Researcher: The starting design is an antibody Fv against the PUA domain of translation machinery-associated protein 64 from Saccharomyces cerevisiae.

Target: LPIVLTHGFVIEEHLFNGANLMISGSIPPFDPRCKIGTLCGIASKQAPETVLAIGIVELDLPSFDKVIGETGVAVKIIHHFN

Starting design: VH: EVQLVQSGAEVKKPGESLKISCKGSGYKFAHDAIGWVRQMPGKGLEWMGIILPLDGRTRYSPSFQGQVTISADKSITTAYLQWSSLKASDTAMYYCAREVFTDNNVIQHWGQGTLVTVSS VL: DIVMTQTPLSSPVTLGQPASISCRSSQSLLRSDGRNYLYWLQQRPGQPPRLLIYEASKRASGVPDRFSGSGAGTDFTLKISRVEAEDVGVYYCMQDVRPPYTFGGGTKVEIK

Folding the sequences together gives this model.
């Protein structure tokens, strides 16, 4: 299961409240498997071994070198482990 | 309520340095990106770049890369736009702006603008 | 960079009559999520810009329903059904589908 990293505050403040993961809140580099339609896990950068949500990739994440200033949903969250 | 309050108007000479500010309130400042937009007199809007205050990451429009510095101090909830050496062509109105995306909405907040006049 | 082209440059309008502003982008603003990353902003004289429309057609909070947006991909339109005195100003289209964000050149709406 490929993992997409984000910040702890994004998970706690947004994902656990039902929001999707936006590309600008994501942390590159991205796993090459994270193409549109791929199932992935979400973890914080600070605890990358602990999957806290799962979702479907909605952007071609490997194509992004930088995320600051990018817009759009990176991962549509289908379940979170709050 | 969310507010972005910018520093006051500046009158400078070419070659001088300048740092203008944008203070955010009413939200978690570190967690939302702040962009800077230039409007030269009588002209349209130009995106200069953006910063995420949480970790200081920036992205600049190619037209402004190397021309200005965007920074933030999250402890006082303030973003900055800075020139090391002003040119007459830097005369413009400068806006800071916050953009928040959710699945169902887009919210923008704009500062009131800072007029910078550079003349000899 | 994505080039945004607005027409007309100036739109003098009789009070109470409609106005229509066109914006064309050099690349599609539609992403795989089905959304068009096209915005309309209003700048009244002496004021900062204000968001009117996002996702091509959705009104921002507090925007009167006389403002409507339409279009997709590369061709977009802002309409004001009945221009009021407070609608005087310059209107910009903007894209943020990818940096650098770019704006159209602006359309000045004024009462004739």
């Amino acid at each position: 299961l490929p993992i997409v990293l984000t910040h702890g505050f994004v998970i706690e403040e947004h994902l656990f409240n039902g929001a999707n993961l936006m590309i600008s809140g994501s942390i590159p580099p991205f796993d090459p498997r994270c193409k549109i339609g791929t199932l992935c896990g979400i973890a914080s950068k600070q605890a990358p071994e602990t999957v806290l949500a799962i979702g479907i990739v909605e952007l071609d994440l490997p194509s992004f070198d930088k995320v600051i200033g990018e817009t759009g949903v990176a991962v549509k969250i289908i379940h979170h482990f709050n | 309520e969310v507010q972005l309050v910018q520093s006051g108007a500046e009158v400078k000479k070419p070659g001088e340095s300048l740092k203008i500010s944008c203070k955010g309130s009413g939200y978690k400042f570190a967690h939302d990106a702040i962009g800077w937009v230039r409007q030269m007199p009588g002209k349209g809007l130009e995106w200069m770049g953006i910063i995420l205050p949480l970790d200081g990451r920036t992205r600049y429009s190619p037209s402004f890369q190397g021309q200005v510095t965007i920074s933030a101090d999250k402890s006082i909830t303030t973003a900055y736009l800075q020139w090391s050496s002003l040119k007459a062509s830097d005369t413009a109105m400068y806006y800071c702006a916050r953009e928040v995306f959710t699945d169902n909405n887009v919210i923008q907040h704009w500062g009131q603008g800072t007029l910078v006049t550079v003349s000899s | 960079d994505i080039v945004m082209t607005q027409t007309p440059l100036s739109s003098p309008v009789t009070l109470g009559q409609p106005a229509s502003i066109s914006c064309r982008s050099s690349q599609s603003l539609l992403r795989s999520d089905g959304r068009n990353y096209l915005y309309w902003l209003q700048q009244r004289p002496g004021q900062p810009p204000r968001l009117l429309i996002y996702e091509a057609s959705k009104r921002a909070s507090g925007v009167p329903d006389r403002f409507s947006g339409s279009g997709a991909g590369t061709d977009f339109t802002l309409k004001i059904s009945r221009v009021e005195a407070e609608d005087v100003g310059v209107y910009y289209c903007m894209q943020d589908v990818r940096p650098p964000y770019t704006f159209g050149g602006g359309t000045k709406v004024e009462i004739k």

How does it sit?

Modeller: All structures and binding effects here are predictions, not laboratory measurements. Binder residues carry HC or LC, for heavy or light chain; unmarked residues are the target's. Numbering is sequential along each chain.

The HC meets His7, Asn20 and the helix bearing Phe9 and Glu13. Both chains hold the loop from Ile68 to Gly72, where HC Arg59 and LC Arg31 form salt bridges with Glu70. Each trial edits the template, meaning the best design so far, and is compared with it.

Researcher: HC Asp55 grazes His7, and LC Arg98 grazes Glu70. What is the expected effect of HC Asp55 to Arg with LC Arg98 to Ala?

Modeller: Binding is expected to diminish greatly. No reliable pose emerges, and such faint original contacts don't explain why.

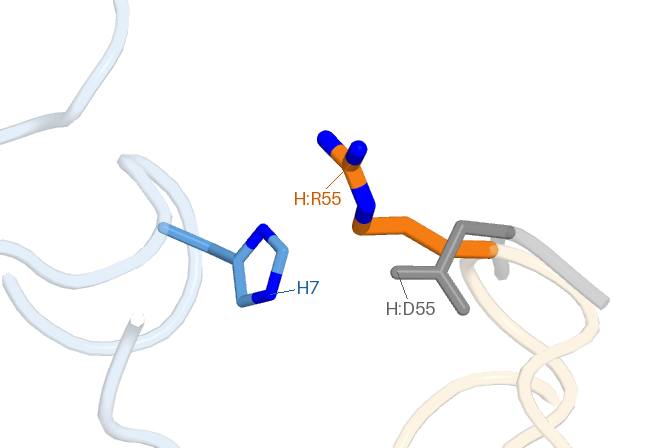
HC Asp55 to Arg, overlaid on the earlier pose near His7, with the old side chain gray, the new orange and target residues blue. The close-ups each come from a single predicted structure, whose polar contacts are dashed; only those that persist from model to model count as bonds in the text.

Researcher: LC Arg31 pairs with Glu70 and hydrogen-bonds to Thr71's backbone; LC Ser32 bonds to Glu58's backbone. Which way would LC Arg31 to Asp with LC Ser32 to Tyr move binding?

Modeller: Downward, in the prediction. LC Tyr32 rests against Ile36 and Leu59, and LC Arg98 picks up Glu70, but LC Asp31 only skims the target. An acid near Glu70 may be unwelcome.

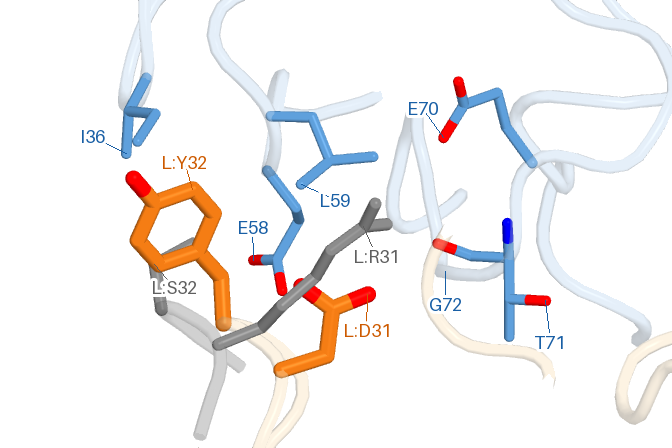
LC Arg31 to Asp and LC Ser32 to Tyr, near Ile36, Glu58, Leu59 and Glu70.

Researcher: HC His31 touches Phe9 and hydrogen-bonds to Glu13; LC Pro99 lies against Gly69 and Glu70. Does HC His31 to Leu with LC Pro99 to Asn improve binding?

Modeller: No, predicted binding declines sharply. The pose is uncertain, and either edit could be responsible.

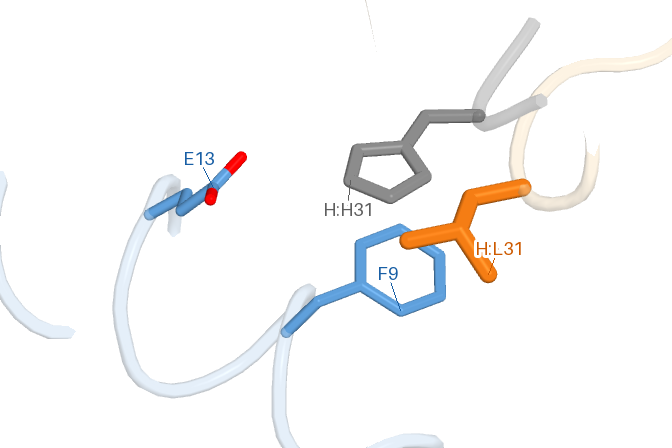
HC His31 to Leu, near Phe9 and Glu13.

Researcher: LC Tyr101 touches Gly69 and bonds to its backbone. Would LC Tyr101 to Lys help engagement, together with LC Arg31 to Phe beside Glu70 and Thr71?

Modeller: No, modelled engagement seems unaffected, so the template stays. LC Phe31 covers Leu59, Thr71 and Gly72, while LC Lys101 finds no lasting contact. New packing may offset lost polar bonds.

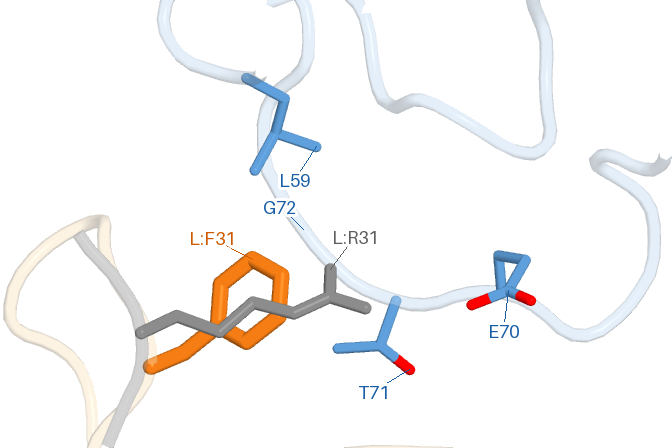
LC Arg31 to Phe, near Leu59, Glu70, Thr71 and Gly72.

Researcher: Is LC Arg31 to Phe alone, replacing that same partner of Glu70 and Thr71, a gain, a loss or neutral?

Modeller: A large predicted loss, with no dependable pose. LC Lys101 therefore seems to compensate in the previous trial, though its contacts don't show how.

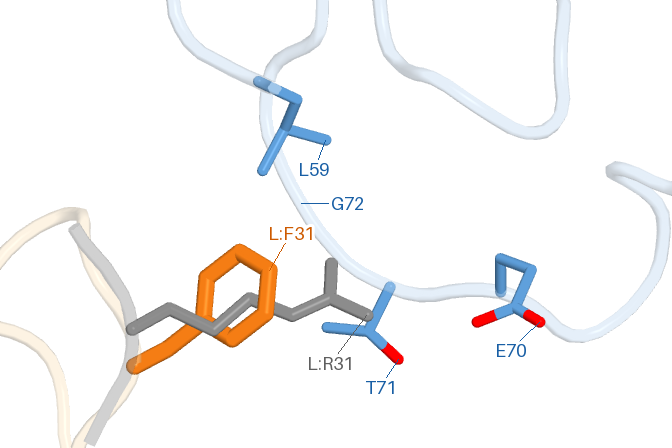
LC Arg31 to Phe, beside Leu59, Glu70, Thr71 and Gly72.

Researcher: HC Ile51 brushes Ile68. What should HC Ile51 to Tyr do, combined with LC Arg31 to Tyr at the Glu70 contact?

Modeller: It is expected to diminish binding. HC Tyr51 has no stable contact, and LC Tyr31 leans on Leu59 and Gly72. Here a ring may not repay the loss of arginine's polar bonds.

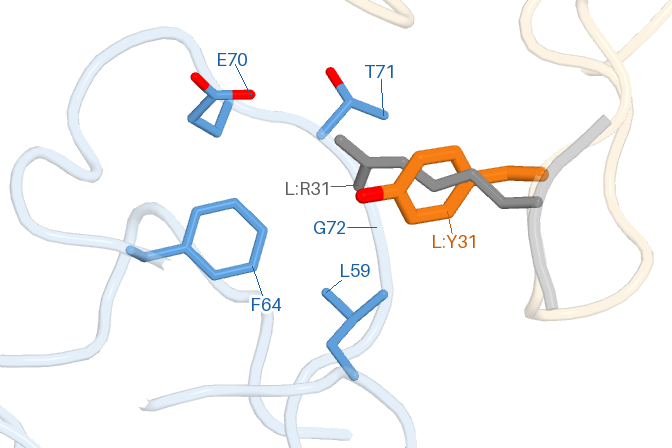
LC Arg31 to Tyr, near Leu59, Glu70 and Gly72.

Researcher: Where would binding move with HC His31 to Ala, at the contact with Phe9 and Glu13?

Modeller: Downward, as computed. HC Ala31 still touches Phe9 but cannot hydrogen-bond to Glu13, suggesting that this bond matters. The earlier leucine cannot supply it either.

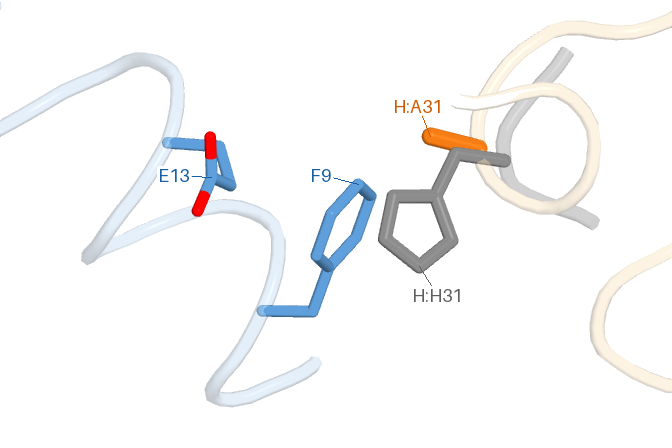
HC His31 to Ala, near Phe9 and Glu13.

Researcher: HC Phe101 scarcely reaches Met22, and HC Asp103 touches and bonds to Asn20. Does HC Phe101 to Tyr with HC Asp103 to Arg improve binding?

Modeller: Yes, predicted binding improves, and both edits enter the template. HC Tyr101 nestles among Val10, His14, Met22 and Gly25 and bonds to Met22's backbone. HC Arg103 has no steady partner, while HC Asn105 gains a bond to Ser24. The new hydroxyl plausibly anchors the ring, though this trial doesn't separate the edits.

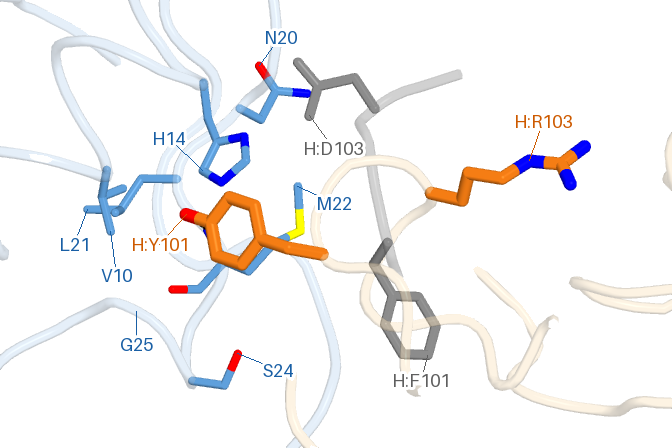
HC Phe101 to Tyr and HC Asp103 to Arg near His14, Asn20 and Met22, with the old binder overlaid on the new pose.

Researcher: Besides bonding to Ser24, HC Asn105 touches Met22 and Thr71. Would HC Asn105 to Lys help?

Modeller: No, predicted engagement is about level, so the template stands. The lysine bonds to Thr71 and Gly69's backbone, but the Ser24 bond and LC Arg31's salt bridge disappear, perhaps an even trade.

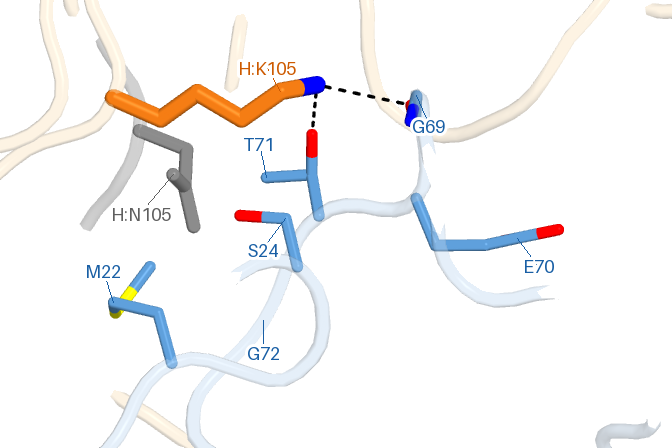
HC Asn105 to Lys, near Ser24, Gly69 and Thr71.

Researcher: HC Arg59 holds Ile68 and Glu70, and HC Tyr101 sits among Val10, His14 and Met22. How would you label HC Arg59 to Tyr with HC Tyr101 to Asn?

Modeller: A large computed loss, without a trustworthy pose. Removing a salt bridge and an anchored ring together probably undermines two parts of the interface.

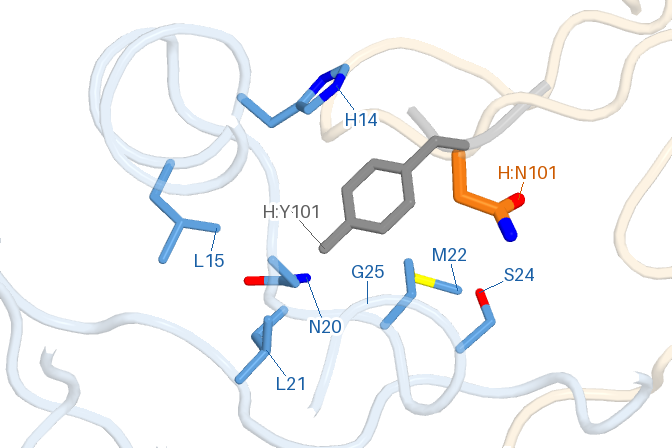
HC Tyr101 to Asn, near His14, Met22 and Gly25.

Researcher: HC Tyr101 bonds to Met22, and LC Arg31 to Glu70 and Thr71. What do you expect from HC Tyr101 to Phe with LC Arg31 to Phe?

Modeller: Binding is expected to diminish. HC Phe101 sits against Phe9, Ser24 and Gly25 without the Met22 bond; LC Phe31 touches Thr71 and Gly72. That fits a role for the hydroxyl, but either edit may contribute.

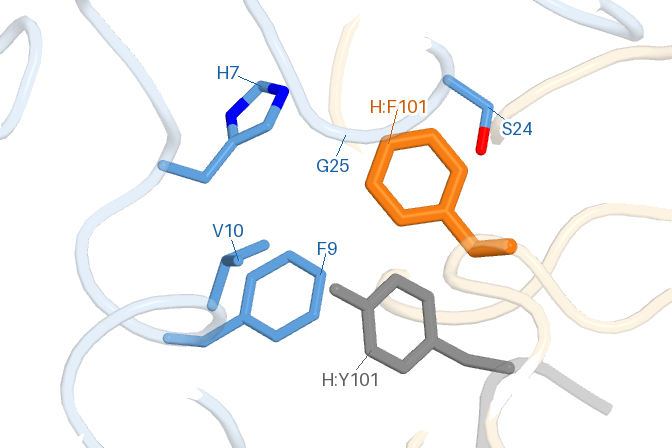
HC Tyr101 to Phe near Phe9, Ser24 and Gly25, with the old binder overlaid on the new pose.

Researcher: LC Asp96 touches Thr71 and bonds to it through its own backbone. Which way would LC Asp96 to Asn move binding?

Modeller: Upward, by prediction, and it joins the template. Those contacts persist, LC Val97 adds a backbone bond to Thr71, and HC Asn105 bonds to Glu70's backbone. Removing a negative charge near Glu70 may let the loops settle closer.

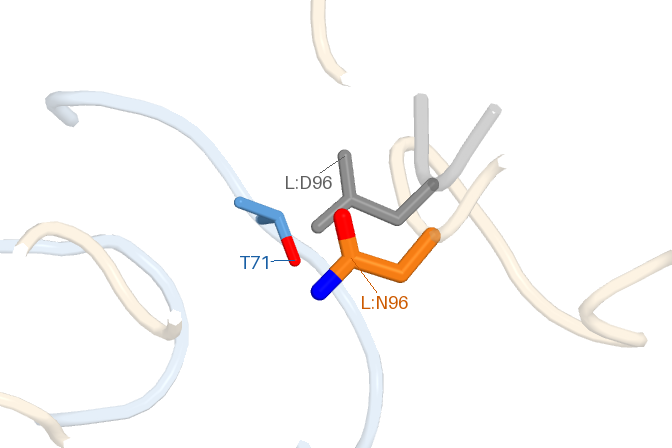
LC Asp96 to Asn, near Thr71.

Researcher: HC Leu54 contacts His7 and Phe9; LC Tyr37 contacts Thr71 and Gly72. Does HC Leu54 to Glu with LC Tyr37 to Leu improve binding?

Modeller: No, modelled binding is on a par, and neither is kept. HC Glu54 retains Phe9 and LC Leu37 retains Thr71, which may suffice.

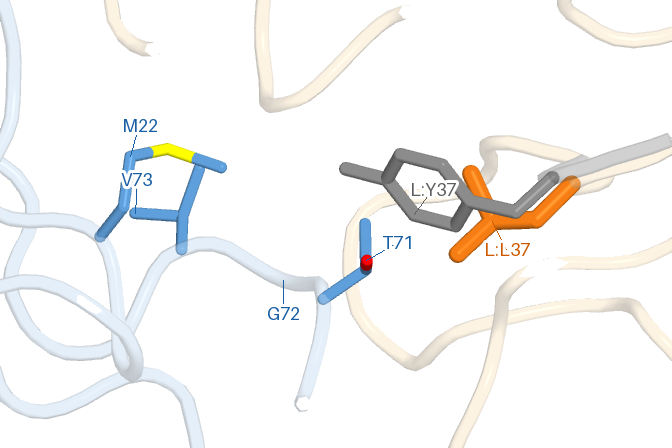
LC Tyr37 to Leu, near Thr71 and Gly72.

Researcher: Would LC Pro99 to Arg, where proline meets Gly69 and Glu70, help engagement?

Modeller: No, it is predicted to hinder it severely. Arginine touches Glu70 without forming a salt bridge, and loses Gly69. Proline's compact, rigid ring probably shapes this close fit.

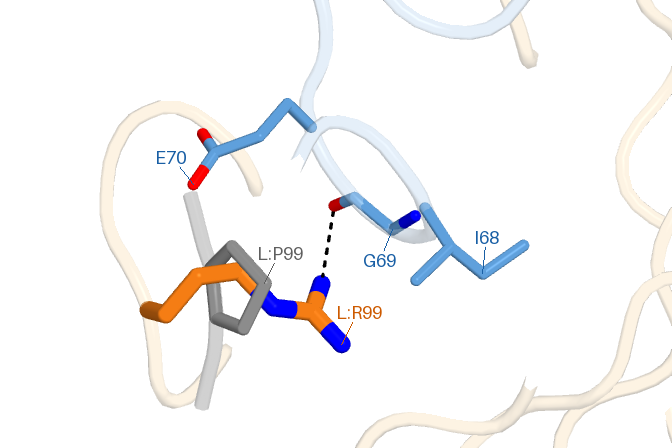
LC Pro99 to Arg, near Ile68, Gly69 and Glu70.

Researcher: HC Leu54 meets His7 and Phe9, and LC Tyr101 holds Gly69. Is HC Leu54 to Ile with LC Tyr101 to Lys a gain, a loss or neutral?

Modeller: A predicted gain, and both enter the template. HC Ile54 keeps both contacts, while LC Lys101 lacks a steady one. HC Asp55 presses against His7 and HC Asn104 bonds to Gly72's backbone, although LC Arg31's salt bridge goes. The benefit may be indirect, and neither edit can take sole credit.

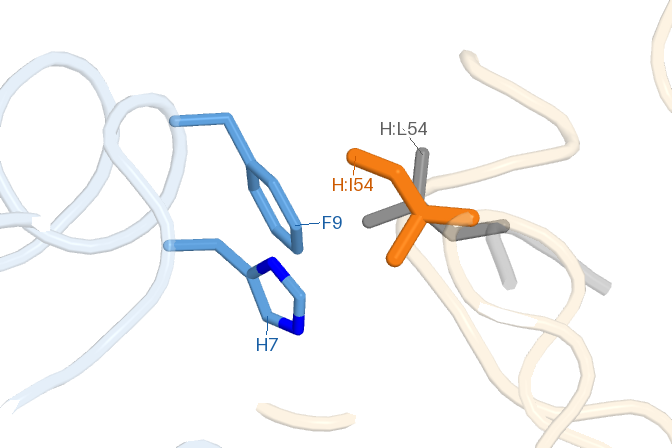
HC Leu54 to Ile, near His7 and Phe9.

Researcher: HC Asp55 now touches and hydrogen-bonds to His7. What effect should HC Asp55 to Thr have?

Modeller: Essentially none is expected, so the template stays. Threonine only brushes His7, but LC Lys101 gains a bond to Gly69's backbone, possibly compensating.

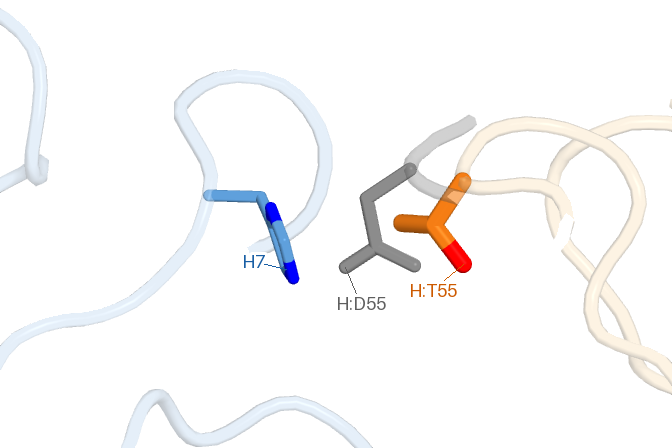
HC Asp55 to Thr, near His7.

Researcher: HC Arg59 grips Ile68 and Glu70; LC Pro99 meets Gly69 and Glu70. Where would HC Arg59 to Lys with LC Pro99 to Tyr move binding?

Modeller: Steeply downward, as modelled. HC Lys59 keeps the salt bridge and packing but loses the bond to Ile68's backbone; LC Tyr99 touches only Gly69. Losing either arginine's branched hydrogen-bond donor or proline's shape could explain it.

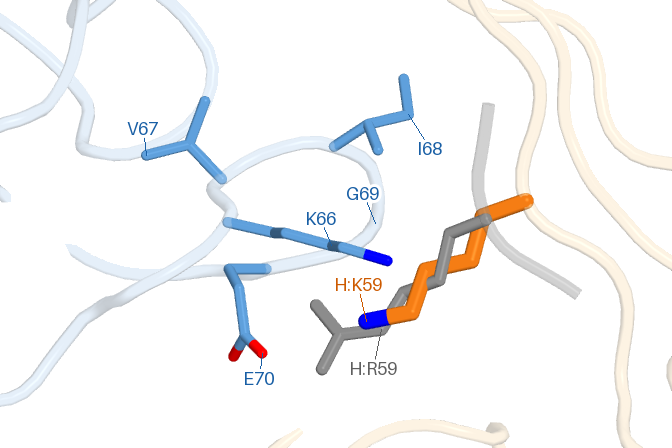
HC Arg59 to Lys, near Ile68 and Glu70.

Researcher: HC Leu52 rests on Ile68, and HC Tyr101 on Val10, His14, Met22 and Gly25. Does HC Leu52 to Pro with HC Tyr101 to Ala improve binding?

Modeller: No, computed binding declines greatly. HC Pro52 keeps Ile68, but HC Ala101 hardly reaches Met22. The missing ring is a likely cause, though proline may also strain its loop.

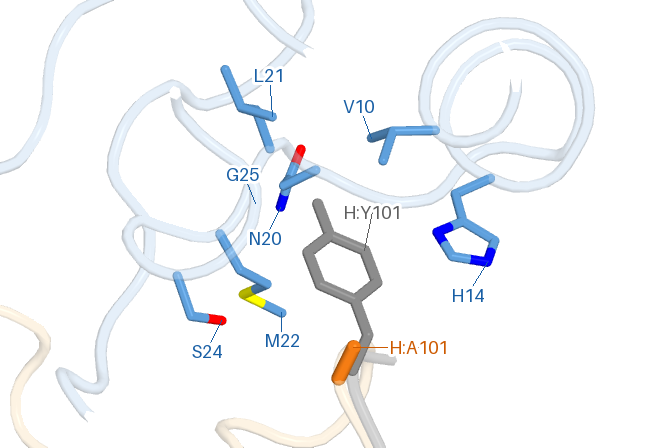
HC Tyr101 to Ala, near Val10, His14, Met22 and Gly25.

Researcher: Which design ranks best overall?

Modeller: The one carrying HC Leu54 to Ile, HC Phe101 to Tyr, HC Asp103 to Arg, LC Asp96 to Asn and LC Tyr101 to Lys. It is predicted to bind far better than the start, with a confidently modelled interface.

Its sequence: VH: EVQLVQSGAEVKKPGESLKISCKGSGYKFAHDAIGWVRQMPGKGLEWMGIILPIDGRTRYSPSFQGQVTISADKSITTAYLQWSSLKASDTAMYYCAREVYTRNNVIQHWGQGTLVTVSS VL: DIVMTQTPLSSPVTLGQPASISCRSSQSLLRSDGRNYLYWLQQRPGQPPRLLIYEASKRASGVPDRFSGSGAGTDFTLKISRVEAEDVGVYYCMQNVRPPKTFGGGTKVEIK

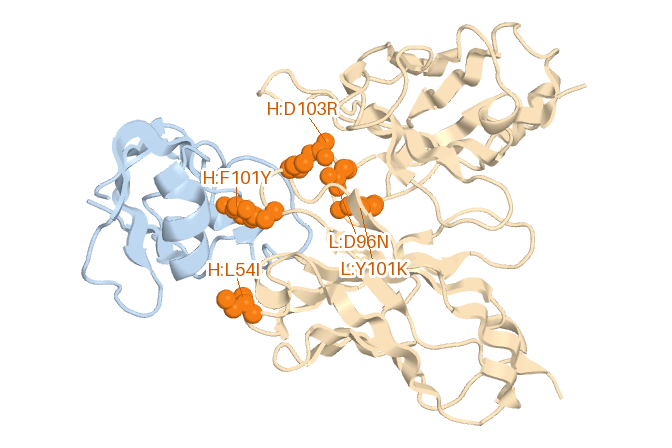
The final complex, target pale blue and binder pale orange, with side chains that differ from the start as orange spheres.

Researcher: What does this target want from a binder?

Modeller: At the helices, the predictions favor side chains that both pack and hydrogen-bond: HC Tyr101 beside Val10, His14 and Met22, and HC His31 at Phe9 and Glu13. Along the loop from Ile68 to Gly72, they favor neutral LC Asn96, compact LC Pro99 and hydrogen-bond donors for the target's backbone, namely LC Arg31 and probably HC Arg59. LC Arg31's salt bridge itself appears dispensable.

HC Ile54 and LC Lys101 are favored as a pair, while HC position 105 and LC position 37 tolerate some change. The predictions argue against replacing LC Pro99, making HC His31 nonpolar or putting a ring at LC position 31 without a compensating edit. On evidence from paired edits only, they also disfavor an acid there and a smaller residue in place of HC Tyr101.